# Reshaping a minibinder against Drosophila tetratricopeptide repeat protein 36 homolog

The surface that this binder covered on tetratricopeptide repeat protein 36 homolog, from Drosophila melanogaster, was largely helical. Charged and polar side chains mingled with a few apolar ones, and a helix near the C terminus presented tyrosine, leucine, cysteine and methionine.

Target sequence: MPQANLTLSPHDQQVLDSIFNPLELSSLQTNNLIPAESDLKDEEPDTQAIKASRELELKAIALSESGELDGALELFQQSLNLAQRASVLNNRAQTLRLAKRDEEALDDLNKALELANDQQTRTKCHAHCQRGVLYRKLDNLEAARADFEAAAQLGSKFAREQLVEINPYAALCNQMLRQAFDQLK

The binder, 69 residues long, lay across this surface with two helices.

Starting sequence: SAGARRIIRALERMIEFDERKMEEERREIAESEAAGDTEGARRAKTYLSFLKDAKEIDEAKLEKWKANQ

All structures and binding changes came from computational prediction, not from laboratory measurement. Each step made substitutions in the working design, the best binder so far, and was judged against it.

## Step 1: Ile7Leu/Lys21His/Ile57Trp

The binder's Ile7, in helix 1, rested against the target's Tyr169, Leu172, Cys173 and Met176, and its Lys21 formed a salt bridge with target Glu161. In helix 2, Ile57 lay along target Arg136 and Lys137.

The variant ranked lower and was dropped. In a shifted pose, Leu7 lost target Cys173, Trp57 lost target Arg136, and His21 exchanged the salt bridge for a hydrogen bond to target Glu165. Any of these losses could have contributed.

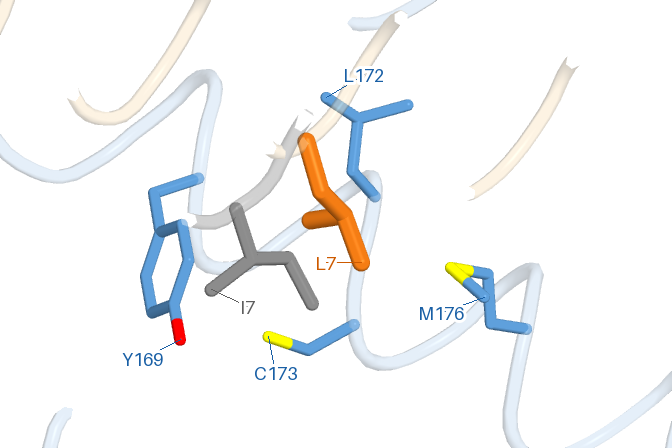
Ile7Leu is shown with the old side chain gray, the new one orange, and target Tyr169, Leu172, Cys173 and Met176 blue. Only one of the repeated predictions is pictured each time, with dashes for its possible hydrogen bonds; only those that persist from model to model count as bonds in the text.

## Step 2: Lys21Tyr/Arg42Tyr

Both replaced binder residues formed salt bridges, Lys21 with target Glu161 and Arg42, in helix 2, with target Glu65.

Computed binding went down, so the starting design stayed. Tyr21 hydrogen-bonded to target Lys157, while Tyr42 touched target Ile61 and hydrogen-bonded to target Asn91. These neutral contacts may not have repaid the loss of two charge pairs at once.

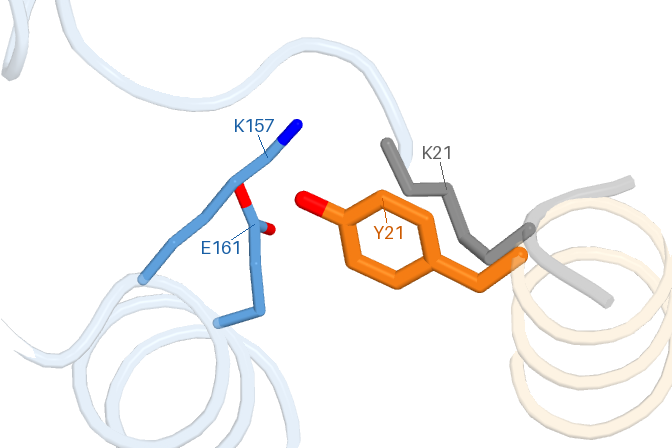
Lys21Tyr is shown beside target Lys157 and Glu161.

## Step 3: Lys21Glu

This substitution reversed the charge of binder Lys21, which sat near the target's Lys157 as well as its Glu161.

The reversal was predicted to diminish binding and was discarded. Glu21 paired with target Lys157 but faced the like charge of Glu161, and the pose moved. Every replacement of Lys21 had given up the Glu161 salt bridge, suggesting that this was the more useful pairing.

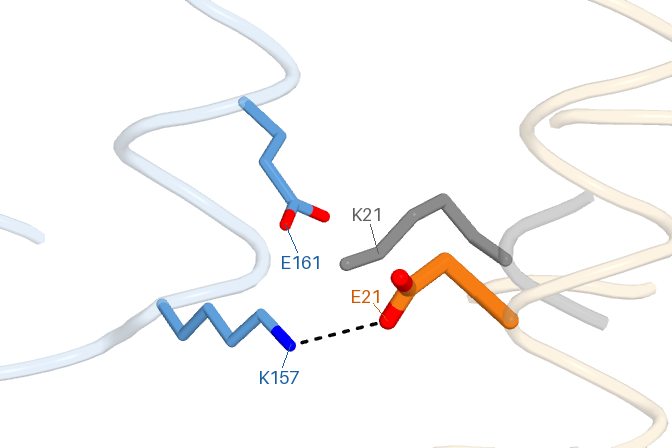
Lys21Glu appears with target Lys157 and Glu161.

## Step 4: Phe50Glu

Binder Phe50, midway along helix 2, nestled among target Arg97, His126, Cys129, Gln130 and Phe158.

Predicted binding was essentially unchanged, and the substitution was not kept. Glu50 retained only target Cys129 and Phe158. The contacts did not explain why replacing a well-surrounded ring with a charge cost so little.

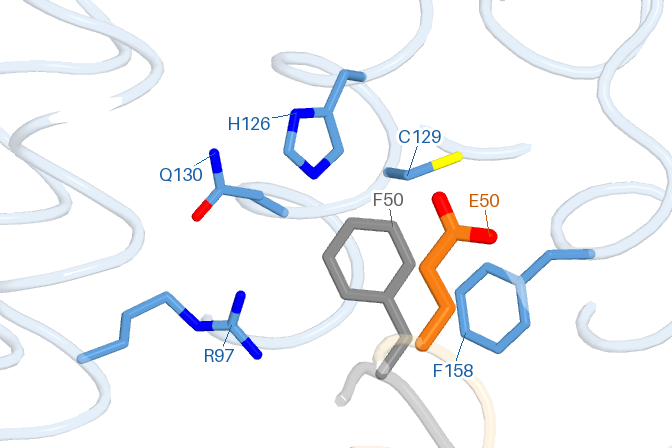
Phe50Glu is drawn among target Arg97, His126, Cys129, Gln130 and Phe158.

## Step 5: Asp53Glu/Ala54Gln/Lys61Phe

In binder helix 2, Asp53 paired with target Arg97, Ala54 grazed target Arg136 and Gln162, and Lys61 paired with target Asp139 while leaning on Tyr169.

The modelled interface deteriorated sharply, and all three were rejected. Glu53 added a salt bridge to target Lys137 but approached the negative Asp102, and Gln54 hydrogen-bonded to target Arg136, Gln162 and Glu165. Phe61 covered the target's C-terminal apolar patch, where binder Ile7 and Leu11 lost contacts as the pose shifted. Competition for that patch may have displaced helix 1, though no single substitution could be blamed.

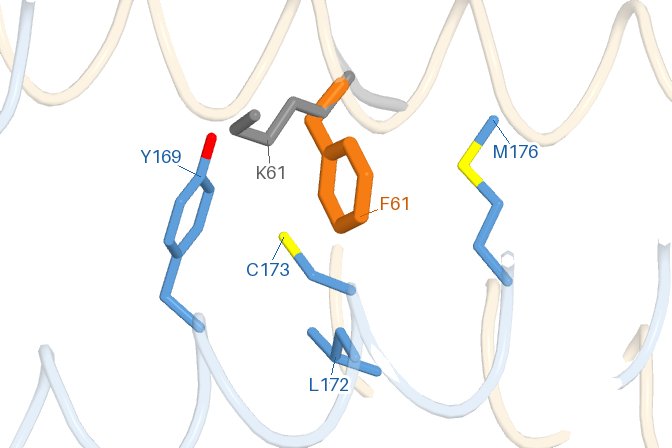
Lys61Phe is shown with target Tyr169, Leu172, Cys173 and Met176, the old binder laid onto the new pose.

## Step 6: Arg6Thr/Phe17His

Binder Arg6 touched target Leu172, and binder Phe17 lay over target Glu161 and Glu165.

The pair ranked about level with the working design and was set aside. The binder repositioned, with Thr6 meeting target Arg178 and His17 meeting target Pro22. The new contacts perhaps offset the packing that binder Ile7 lost.

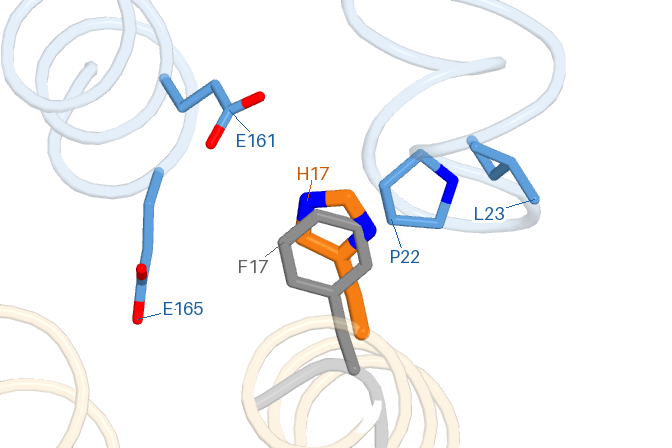
Phe17His appears with target Pro22, Leu23, Glu161 and Glu165.

## Step 7: Arg6Lys/Phe50Trp

These substitutions replaced binder Arg6, against target Leu172, and binder Phe50, whose target neighbours included His126, Cys129, Gln130 and Phe158.

The modelled interface improved, and this became the working design. Lys6 still touched target Leu172. Trp50 left target Arg97, kept the other four neighbours and hydrogen-bonded to target Gln94, as binder Ser49 now did too. An indole combines a broad ring with a hydrogen-bond donor, which plausibly suited this partly polar site, but Trp50 was not tested alone.

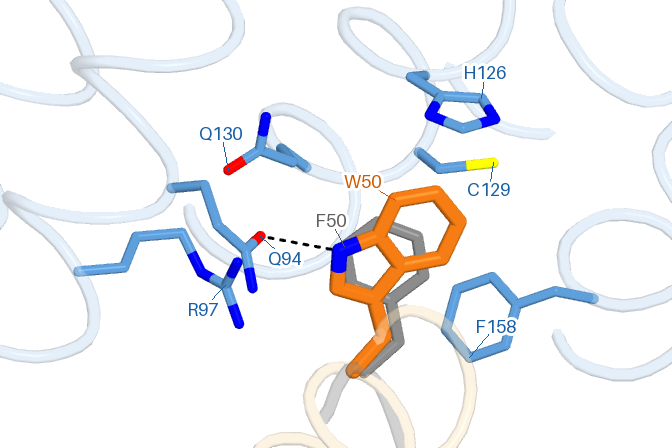
Phe50Trp is drawn among target Gln94, Arg97, His126, Cys129, Gln130 and Phe158.

## Step 8: Lys61Arg/Trp65Leu

Near the end of binder helix 2, Lys61 contacted target Asp139 and Tyr169, and Trp65 rested on target Met176.

Computed binding held steady, and neither change was retained. Arg61 preserved the salt bridge to target Asp139 and bonded to the backbone of Arg136, close to that residue's positive charge. Leu65 made no lasting contact, hinting that the large ring was dispensable.

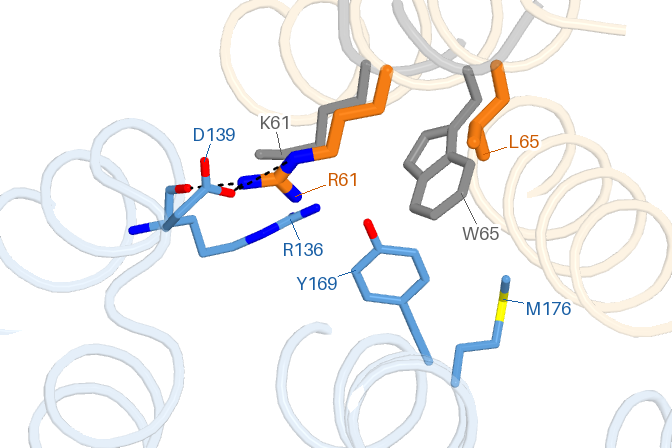
Lys61Arg/Trp65Leu is shown with target Arg136, Asp139, Tyr169 and Met176.

## Step 9: Gly3Phe/Tyr47Arg

Binder Gly3 scarcely reached target Met176, whereas binder Tyr47 lay against target Glu37 and hydrogen-bonded to it.

The ranking hardly moved, leaving the working design in place. Phe3 spread over target Gln175, Met176 and Gln179, but Arg47 only brushed target Glu37. A gain at one site may have cancelled a loss at the other.

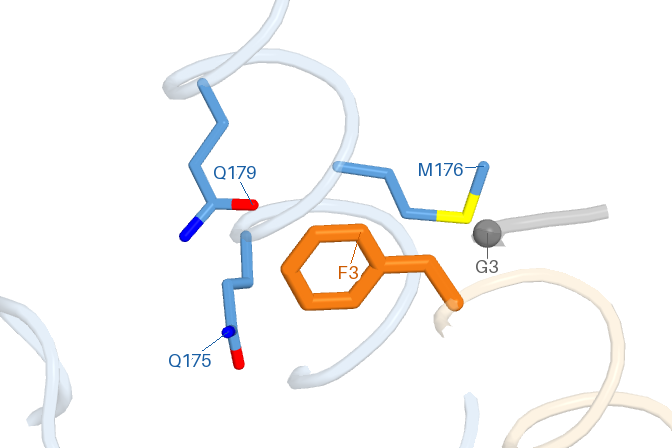
Gly3Phe appears beside target Gln175, Met176 and Gln179.

## Step 10: Asp18Ser/Ser49His

Binder Asp18 made marginal contact with target Gln162, and binder Ser49 hydrogen-bonded to target Gln94.

Predicted binding stayed about the same, so the pair was not adopted. Ser18 had no stable partner, while His49 kept the bond to target Gln94 and added packing against Leu98. Lost packing at binder Ile7 and Met14 possibly balanced that addition.

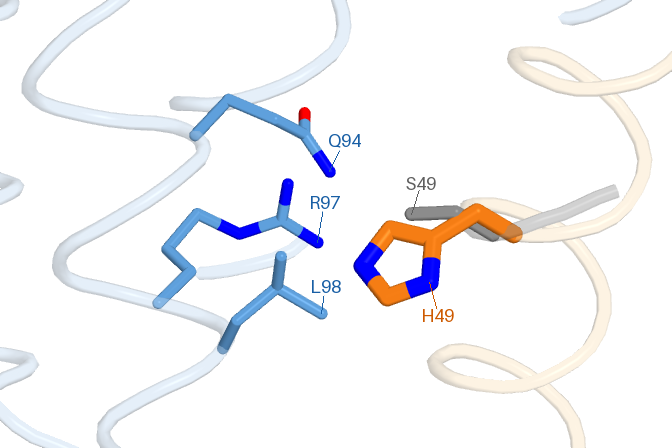
Ser49His is drawn with target Gln94, Arg97 and Leu98.

## Step 11: Ala54Leu

The methyl group of binder Ala54 only just reached target Arg136 and Gln162.

Leucine was predicted to boost binding slightly and was carried forward. It settled against target Val133, Arg136 and Gln162, and binder Asp18 gained a hydrogen bond to that glutamine. The larger apolar side chain probably filled spare room, using the valine and the carbon stems of the polar residues as packing surfaces.

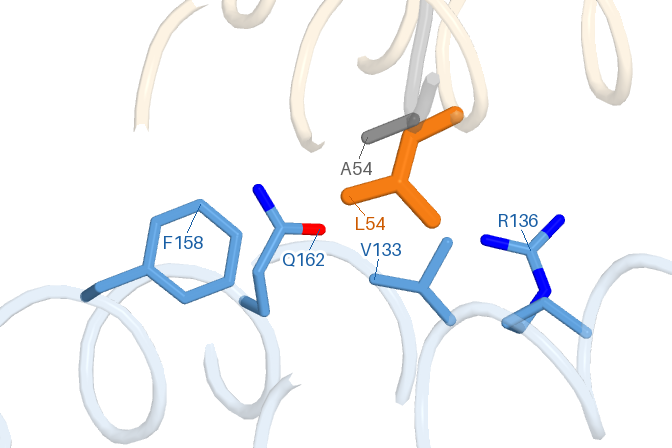
Ala54Leu is shown among target Val133, Arg136, Phe158 and Gln162.

## Step 12: Leu51Tyr

Binder Leu51 leaned on the ring of target Phe158.

With tyrosine, the design ranked much as before, and leucine stayed. Tyr51 kept the ring contact and hydrogen-bonded to target Glu161, but binder Ala10 and Met14 lost packing, which may have offset the extra bond.

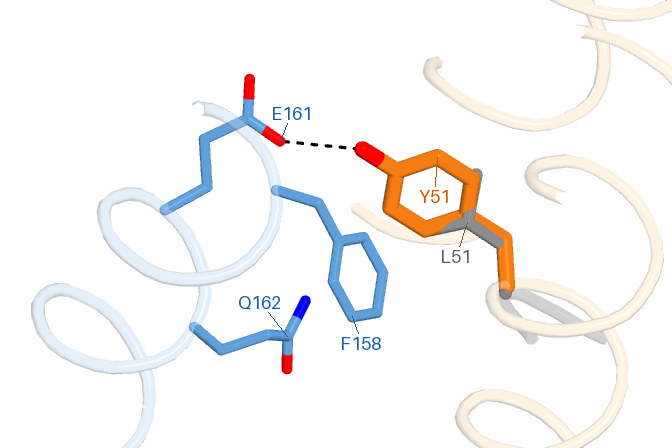
Leu51Tyr appears with target Phe158, Glu161 and Gln162.

## Step 13: Thr46Val

In the working design, binder Thr46 made only glancing contact with target Gln94.

The modelled interface neither improved nor deteriorated appreciably, and valine was not kept. Val46 packed against target Gln94, while binder Asp18 lost its hydrogen bond. A side chain so close to threonine in size probably offered little extra reach.

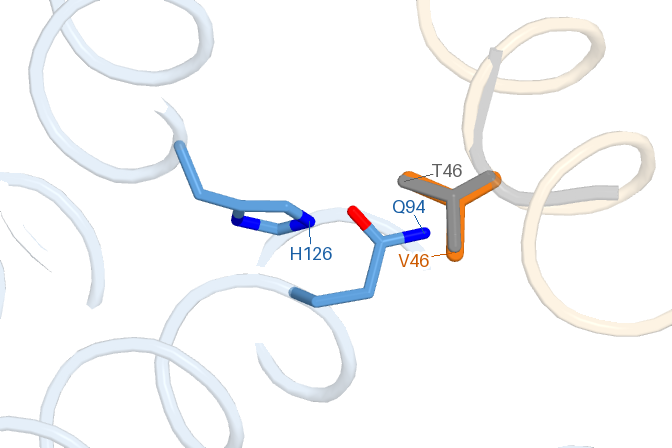
Thr46Val is drawn beside target Gln94 and His126.

## Step 14: Arg42Tyr/Thr46Met/Lys61Glu

Binder Arg42 touched target Ile61 and paired with target Glu65. The binder's Thr46 grazed target Gln94, and its Lys61 paired with target Asp139.

Computed binding went up slightly, and all three entered the working design. Tyr42 lay against target Ile61, Glu65 and Asn91, hydrogen-bonding to the last. Met46 spanned target Gln94 and His126, while Glu61 merely brushed target Tyr169.

Tyr42 had also appeared in the lower-ranked variant of step 2. Here binder Lys21 was intact and binder Lys45 took over the salt bridge to target Glu65, which may explain the difference. Broader packing likely helped, but the credit could not be divided.

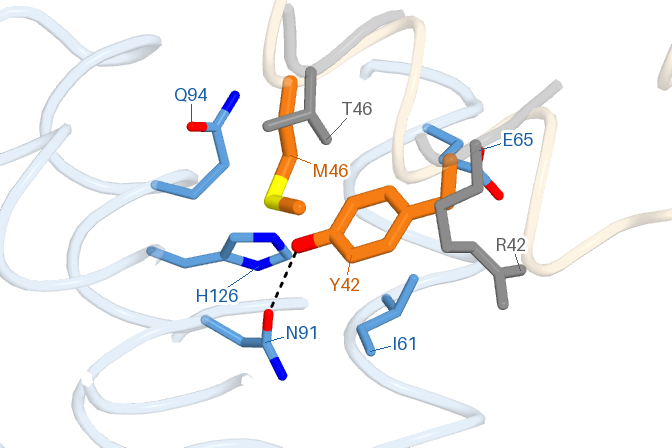
Arg42Tyr/Thr46Met is shown with target Ile61, Glu65, Asn91, Gln94 and His126.

## Step 15: Ser49Gln

Binder Ser49 hydrogen-bonded to target Gln94 and, through its backbone, to target Arg97.

Glutamine left predicted binding about unchanged and was not adopted. Gln49 gave up both bonds and rested on target Leu98. Together with step 10, this suggested a position tolerant of different polar side chains.

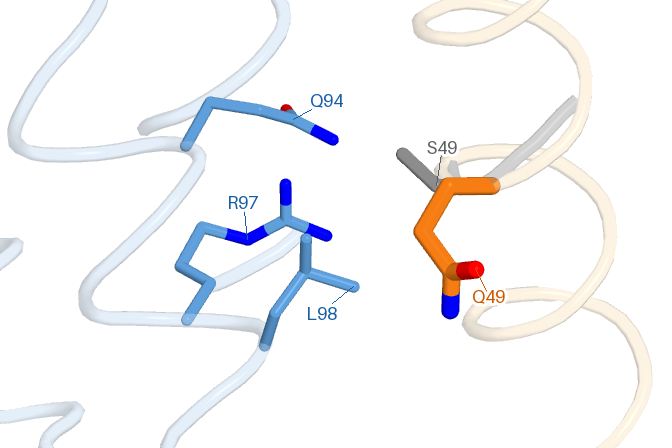
Ser49Gln appears with target Gln94, Arg97 and Leu98.

## Step 16: Tyr42Ala/Trp50Phe

Both binder rings combined packing with a hydrogen bond, Tyr42 to target Asn91 and Trp50 to target Gln94.

Predicted binding was slightly reduced, and the working design stood. Ala42 made no persistent contact, while Phe50 kept most of the packing but lost target His126 and the bond to Gln94. The decline fitted a modest contribution from either original ring or both.

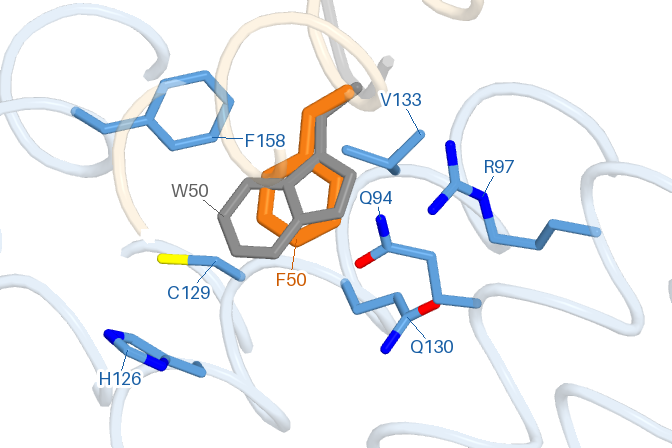
Trp50Phe is drawn among target Gln94, Arg97, His126, Cys129, Gln130, Val133 and Phe158.

## The final design and what the predictions favor

The best design came from step 14 and carried Arg6Lys/Arg42Tyr/Thr46Met/Phe50Trp/Ala54Leu/Lys61Glu. It ranked far higher than the start, and its interface was predicted with confidence.

Final sequence: SAGARKIIRALERMIEFDERKMEEERREIAESEAAGDTEGAYRAKMYLSWLKDLKEIDEAELEKWKANQ

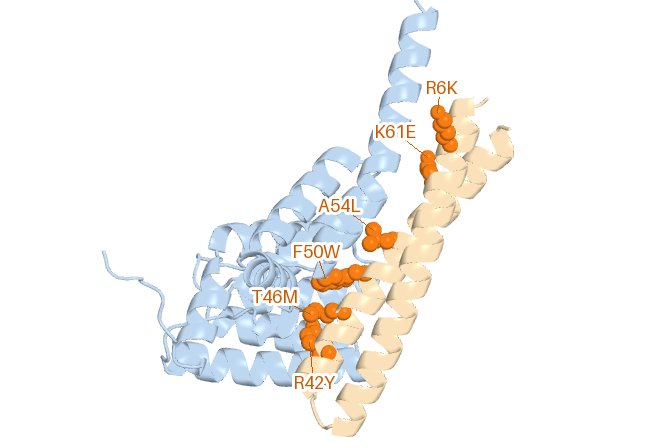
The whole final complex is shown with the target pale blue, the binder pale orange, and side chains that differ from the start as orange spheres.

On binder helix 2, the predictions favored leucine at 54, against target Val133, the only gain traced to a single substitution. They also favored combinations containing hydrogen-bonding aromatics at 42 and 50, facing target Asn91 and Gln94, and methionine at 46. Binder Asp53 and Asp58 supplied negative partners for target Arg97 and Arg136, with binder Ile57 packed alongside.

On helix 1, the preferred models kept apolar Ile7, Leu11 and Met14 around target Tyr169, and a positive Lys21 opposite target Glu161. Binder positions 49 and 51 accepted other side chains without benefit. The predictions argued against reversing the charge at 21 and, most strongly, against combining longer polar residues at 53 and 54 with an aromatic at 61 that reached into the patch already covered by helix 1.